# Design review: a nanobody against a DUF6538 domain-containing protein

The target is a DUF6538 domain-containing protein from Sphingomonadaceae; the binder is a nanobody, and both chains are numbered sequentially as shown.

Target sequence: MLKMRLMTHVRRSSDGGFEVRIVVPPDLQSTVGKANLTKRLGRLSMLEANRRAAPVICHFQRVLEQARAGCDDVGPPAQTALPMSRGQT

Starting nanobody: QVQLVESGGGLVQAEGSLRLSCLVSGDVPDVFLMGWYRQAPGKQREFVARIFNSGHTKYADSVRGRFTISKDNSKKTLYLQMGSLQPEDTAVYYCRLLDFDDYWGQGTQVTVSS

All structures here were computed, and so was every verdict on whether a change strengthened, weakened or preserved binding; nothing was measured.

1. The first variant combined F52Y + H56L + K58D, all in CDR2. In the starting nanobody, F52 packed against the target's T31, Q66 and A67, H56 lay against T31, and the K58 side chain hydrogen-bonded to the backbone of A67 while touching G70. The modelled interaction got weaker, and the start was kept. No reliable placement emerged for the new side chains. One possible factor is K58D, which replaced a long, positive side chain with a short, negative one, but the three mutations were not separated.

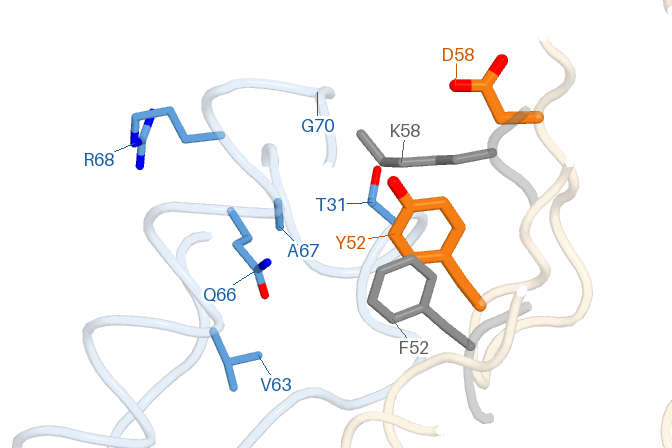
Close-up of F52Y and K58D near the target's T31, Q66, A67 and G70, with the old side chains in gray, the new ones in orange and the target's residues in blue. The close-ups each come from a single predicted structure, whose polar contacts are dashed; the discussion ignores those that don't recur across predictions.

2. S54G, also in CDR2, was tested alone. The S54 side chain had hydrogen-bonded to the backbone of the target's T31. The mutation was predicted to be damaging, so S54 stayed. The binding pose could not be modelled with confidence, but glycine has no side chain with which to make that hydrogen bond, which probably explains the loss.

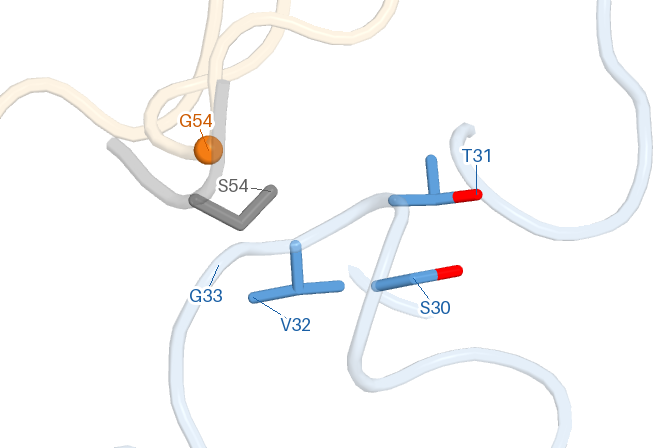
Close-up of S54G beside the target's S30, T31, V32 and G33.

3. The next variant paired L33Y in CDR1 with F52I in CDR2. L33 had packed against the target's Q66, and F52 had spanned T31, Q66 and A67. Predicted binding weakened, and the start remained the running best. The model gave no dependable contacts for either replacement. Isoleucine lacks the flat ring of phenylalanine and may have covered this patch less well, though L33Y could equally be responsible.

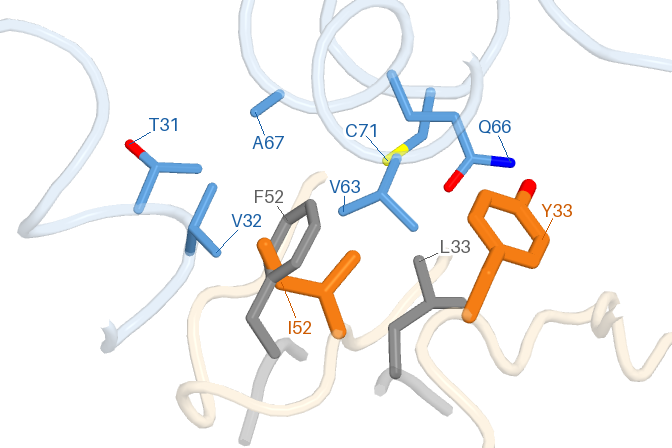
Close-up of L33Y and F52I near the target's T31, V63, Q66 and A67.

4. H56V changed a single CDR2 residue whose side chain rested on the target's T31. It was predicted to be tolerated, with binding about level, and the running best was left unchanged. V56 packed against T31 just as H56 had, which suggests that a small hydrophobic side chain can do this job without histidine's polarity.

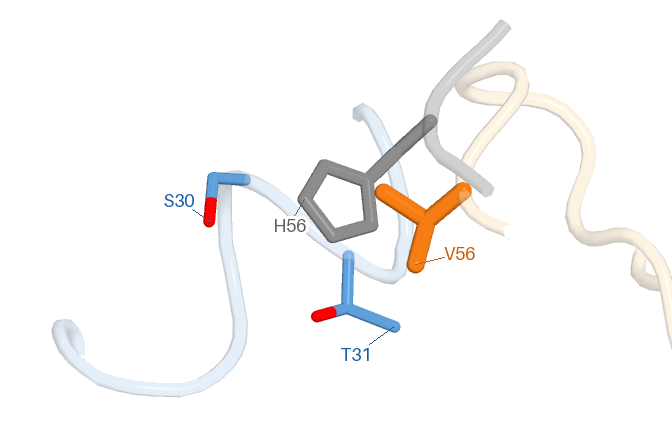
Close-up of H56V against the target's S30 and T31.

5. L33W + H56L altered CDR1 and CDR2 together. L33 had touched the target's Q66, and H56 had touched T31. The modelled interaction again became weaker, and neither mutation was kept. No trustworthy arrangement was found for the new side chains. Tryptophan is much bulkier than leucine and may have crowded the space near Q66, but the contribution of H56L remains unknown.

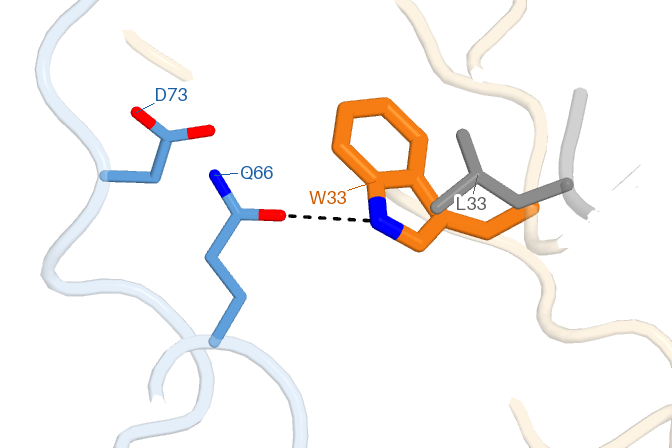
Close-up of L33W near the target's Q66 and D73.

6. Y59Q + D102S joined a CDR2 mutation to one in CDR3. Y59 had only brushed the target's G70, whereas D102 had formed a salt bridge with the target's R62. The pair was predicted to be neutral overall, and the start was retained. Serine cannot replace the charge of aspartate, so a penalty might have been expected. With the variant's pose uncertain, the contacts do not explain why none appeared.

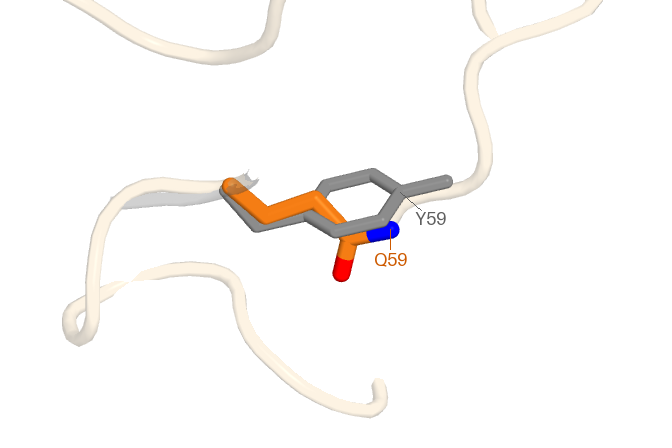
Close-up of Y59Q, with the variant laid onto the earlier design's pose and no target residue close enough to be drawn.

7. H56V returned, now with two CDR3 mutations, as H56V + D99N + F100Y. H56 packed on the target's T31; D99 made a backbone hydrogen bond to H59; F100 packed on K39, V56 and H59 and also made a backbone hydrogen bond to H59. The combination was predicted to be strongly advantageous and became the running best. The pose shifted: Y100 packed on K39 and F60 and kept its backbone hydrogen bond, while N99 merely grazed H59. Elsewhere, F32 reached K34 and L98 reached V63. Since H56V alone had been neutral, the gain probably depended on the CDR3 mutations or on the combination.

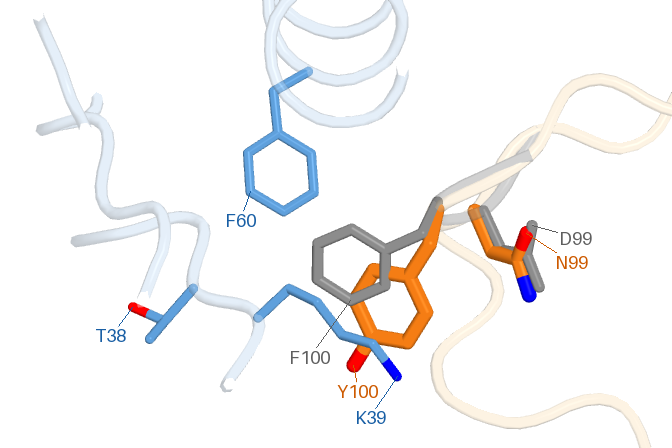
Close-up of D99N and F100Y near the target's T38, K39 and F60, with the old binder laid onto the new pose.

8. L33H + Y100K was built on that new running best. L33 now packed on the target's V63 and Q66, while Y100 packed on K39 and F60 and made its backbone hydrogen bond to H59. The variant was predicted to bind less well and was dropped. H33 kept both packing contacts and added a side-chain hydrogen bond to the backbone of V63, but K100 moved to P55 and C58 in a different pose. Lysine's flexible, charged chain was probably a poor substitute for the aromatic ring.

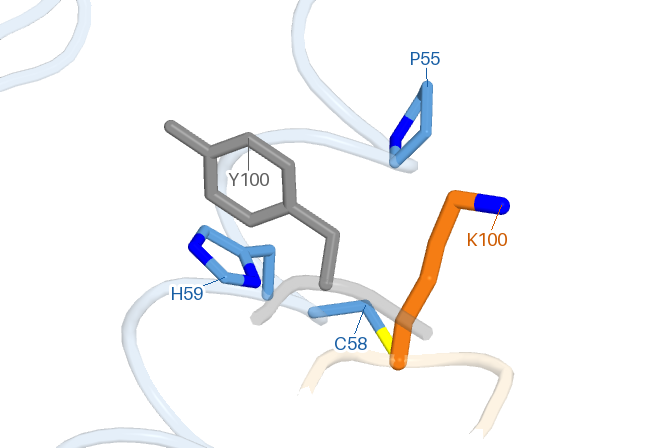
Close-up of Y100K near the target's P55, C58 and H59, with the old binder laid onto the new pose.

9. P29D + K58H came next. P29, in CDR1, had no steady target contact; the K58 side chain hydrogen-bonded to the backbone of the target's A67 and A69 and packed on A67. The modelled interaction grew stronger, and both mutations were carried forward. H58 lost the hydrogen bonds but packed on A67 and G70. In the shifted pose, F47 also met C71 and Y100 regained V56. The added packing may have helped, although the two mutations cannot be separated.

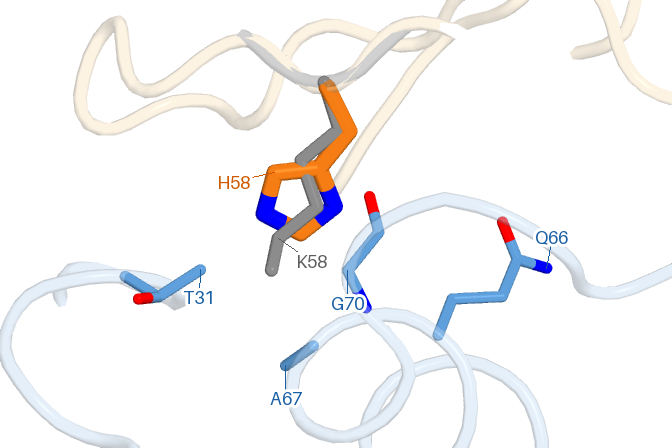
Close-up of K58H near the target's T31, Q66, A67 and G70, with the old binder laid onto the new pose.

10. R96G + Y100F changed two CDR3 residues. R96 sat near the target's R62, a pairing of like charges, and Y100 packed on K39, V56 and F60 with a backbone hydrogen bond to H59. Predicted binding fell sharply, and the running best stood. G96 made no steady contact, and F100 kept only K39. The pose moved, costing F32 its contact with F60, L33 its contact with Q66 and F47 its contact with C71. Removing the like charge did not bring a net benefit, but this pair cannot show which mutation did the harm.

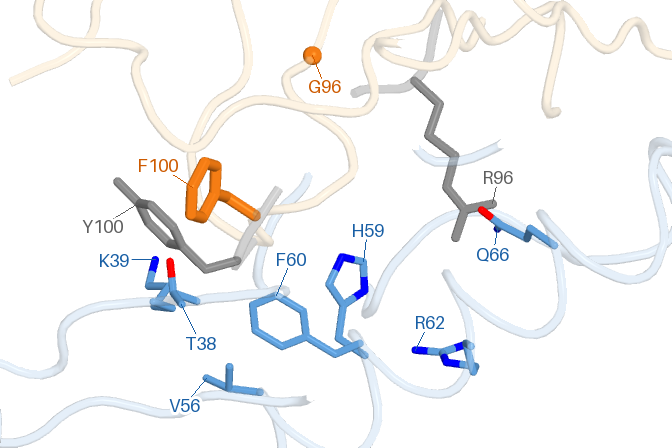
Close-up of R96G and Y100F near the target's K39, V56, F60, R62 and Q66.

11. F32L was a lone CDR1 mutation at a residue packed on the target's K34, L37, F60 and V63. It was predicted to be advantageous, and L32 joined the running best. Leucine touched the same four residues after a shift in pose, so the contact list does not explain the gain. It does suggest that this pocket needs a hydrophobic side chain, not necessarily an aromatic one.

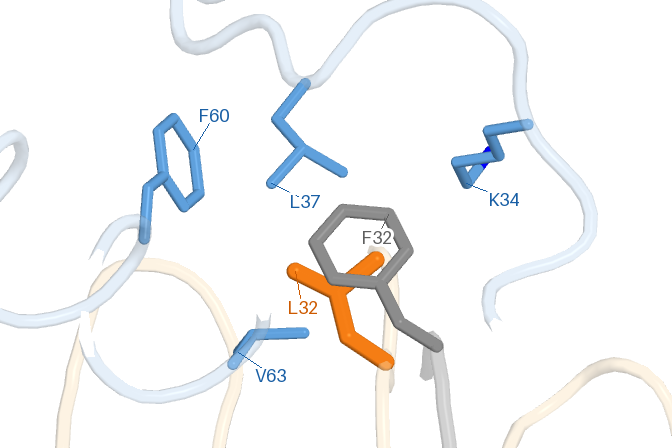
Close-up of F32L among the target's K34, L37, F60 and V63.

12. R50K + Y100K placed lysines in CDR2 and CDR3. R50 had hydrogen-bonded to and packed on the target's Q66, while Y100 held K39, V56 and F60 plus the backbone hydrogen bond to H59. The modelled interaction weakened, so both originals stayed. K50 kept Q66 and gained a salt bridge with D72, and K100 retained the contacts of Y100. However, K100 also put a second positive charge near K39, a likely source of repulsion, and H58 lost A67 and G70.

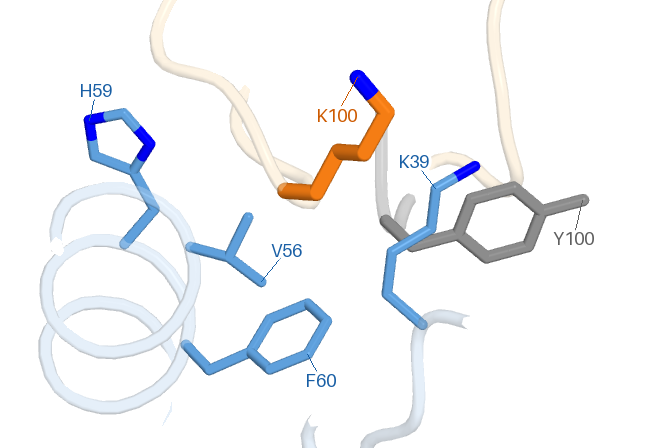
Close-up of Y100K near the target's K39, V56, H59 and F60.

13. L98M + Y100P + D101A was confined to CDR3. L98 packed on the target's H59, R62 and V63; Y100 had the contacts described above; D101 only skimmed H59. The variant was predicted to be severely damaging and was rejected. M98 kept only V63, P100 lost V56 and the backbone hydrogen bond, and A101 still skimmed H59. D102 also lost its salt bridge with R62. Proline is smaller than tyrosine and lacks its aromatic ring, which may have contributed.

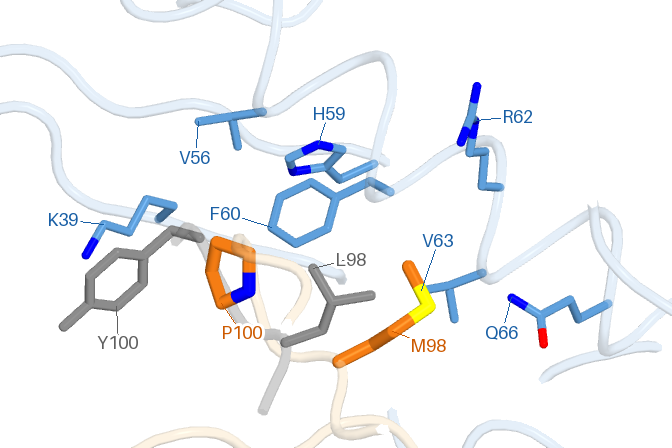
Close-up of L98M and Y100P near the target's K39, V56, F60, R62 and V63.

14. L32F + N99D + Y100L restored two earlier residues and introduced a new one at position 100. L32 packed on the target's K34, L37, F60 and V63, N99 grazed H59 and F60, and Y100 was as before. Predicted binding dropped heavily, leaving the running best in place. F32 exchanged K34 for H59, and D99 regained a backbone hydrogen bond to H59. L100 kept only V56, so the loss of the aromatic ring is a plausible cause, though not an isolated one.

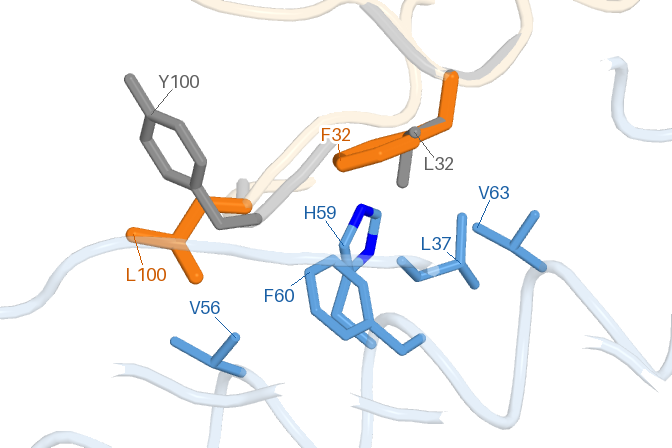
Close-up of L32F and Y100L near the target's L37, V56, H59, F60 and V63, with the old binder laid onto the new pose.

15. Y100F + D101R tested the same CDR3 tip. Y100 packed on the target's K39, V56 and F60 and made its backbone hydrogen bond to H59, while D101 barely met H59. The pair was predicted to be tolerated, with no clear change, and was not adopted. F100 kept every listed contact, and R101 remained at the edge of H59. This suggests that the aromatic ring matters more here than tyrosine's hydroxyl, and it shifts some suspicion for the earlier R96G + Y100F loss towards R96G.

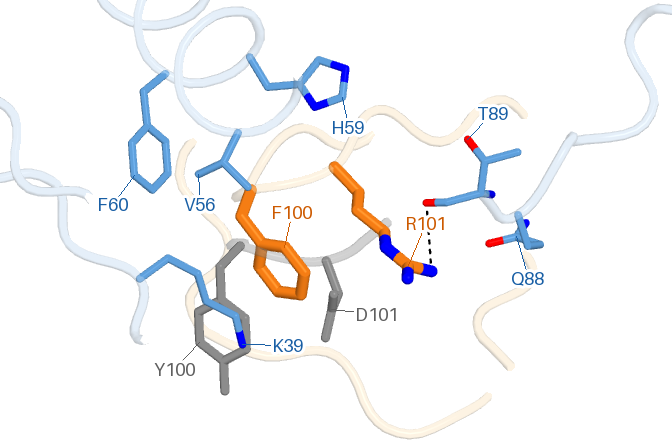
Close-up of Y100F and D101R near the target's K39, V56, H59 and F60.

16. N53H + N99D + D101A spanned CDR2 and CDR3. N53 had no steady target contact, N99 grazed the target's H59 and F60, and D101 grazed H59. The modelled interaction strengthened, and all three mutations entered the running best. H53 packed on K34, F52 added V32, and S54 gained a backbone-to-backbone hydrogen bond with V32. These gains came despite the loss of Y100's backbone hydrogen bond and D102's packing, both at H59. The new CDR2 contacts may explain the improvement, but the mutations were not tested separately.

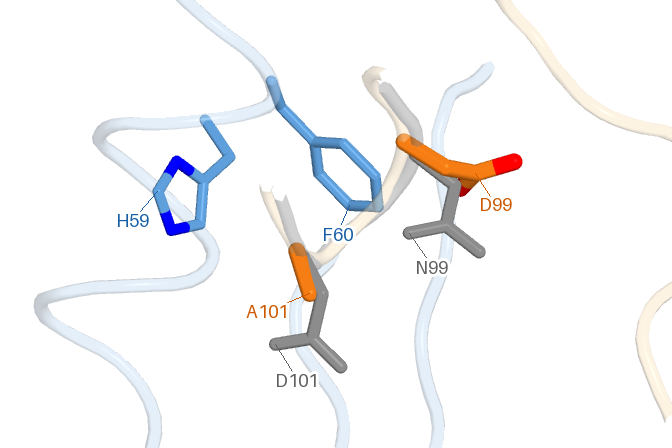
Close-up of N99D and D101A near the target's H59 and F60, with the old binder laid onto the new pose.

17. F52V + G55P + D102I followed. F52 packed on the target's T31, V32, Q66 and A67, G55 had no steady contact, and D102 formed a salt bridge with R62. The variant was predicted to be highly damaging, and the running best was unchanged. No reliable pose was obtained. Valine offers less surface than phenylalanine, and isoleucine cannot form a salt bridge; either could have contributed.

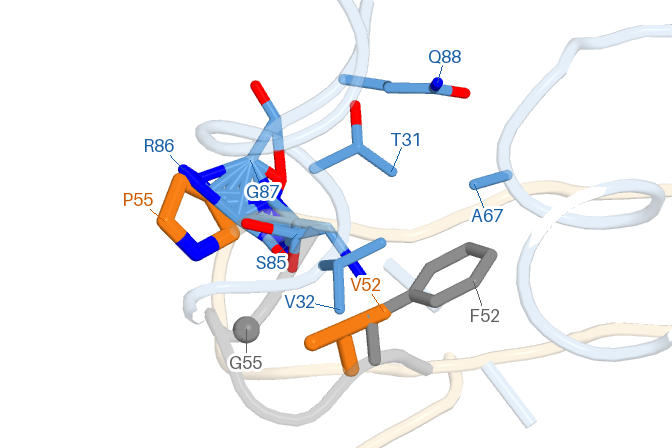
Close-up of F52V and G55P near the target's T31, V32 and A67, with the variant laid onto the earlier design's pose.

18. I51T changed a CDR2 residue with no steady target contact. It was predicted to be neutral, and I51 was kept. T51 made no steady contact either, which fits the small effect, although the pose shifted and H58 lost its packing on the target's A67.

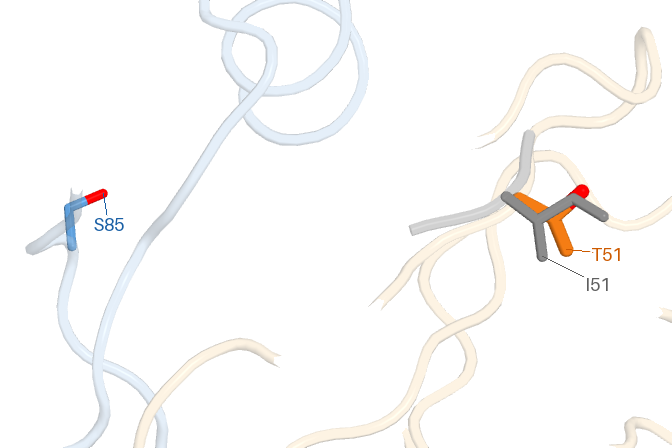
Close-up of I51T near the target's S85.

The overall best was therefore the N53H + N99D + D101A variant, with the earlier gains it inherited. Its interaction was predicted to be far stronger than the start's, with a confidently modelled interface.

Final nanobody: QVQLVESGGGLVQAEGSLRLSCLVSGDVDDVLLMGWYRQAPGKQREFVARIFHSGVTHYADSVRGRFTISKDNSKKTLYLQMGSLQPEDTAVYYCRLLDYADYWGQGTQVTVSS

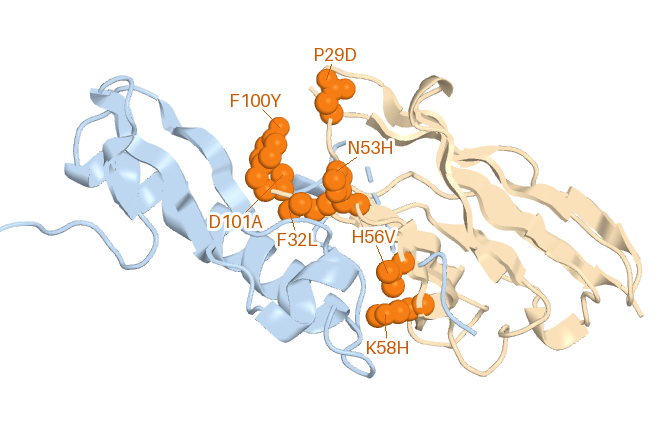
The whole final complex, with the target in pale blue, the binder in pale orange and the side chains that differ from the start as orange spheres.

For this target, the predictions favor a largely hydrophobic binding surface supported by a few polar contacts. Position 32 needs a hydrophobic side chain for the target's K34, L37, F60 and V63, and leucine was preferred to phenylalanine when tested alone. Leucine is the safer choice at 33, since tyrosine, tryptophan and histidine all appeared in weaker variants, always with another mutation. Phenylalanine at 52 covers T31, V32, Q66 and A67; its tyrosine, isoleucine and valine replacements also fared badly, but never alone.

Serine at 54 has the clearest polar role, hydrogen-bonding to the target's backbone, and its loss alone was damaging. Valine at 56 is acceptable against T31, while histidine at 53 and 58 came with gains in combined variants. At 100, an aromatic ring suits K39, V56 and F60; lysine, proline and leucine are best avoided, though each was tested alongside other mutations. R96 and L98 are worth keeping, with the evidence again coming from combinations. D102 can pair with R62, but the neutral result for Y59Q + D102S leaves its importance uncertain.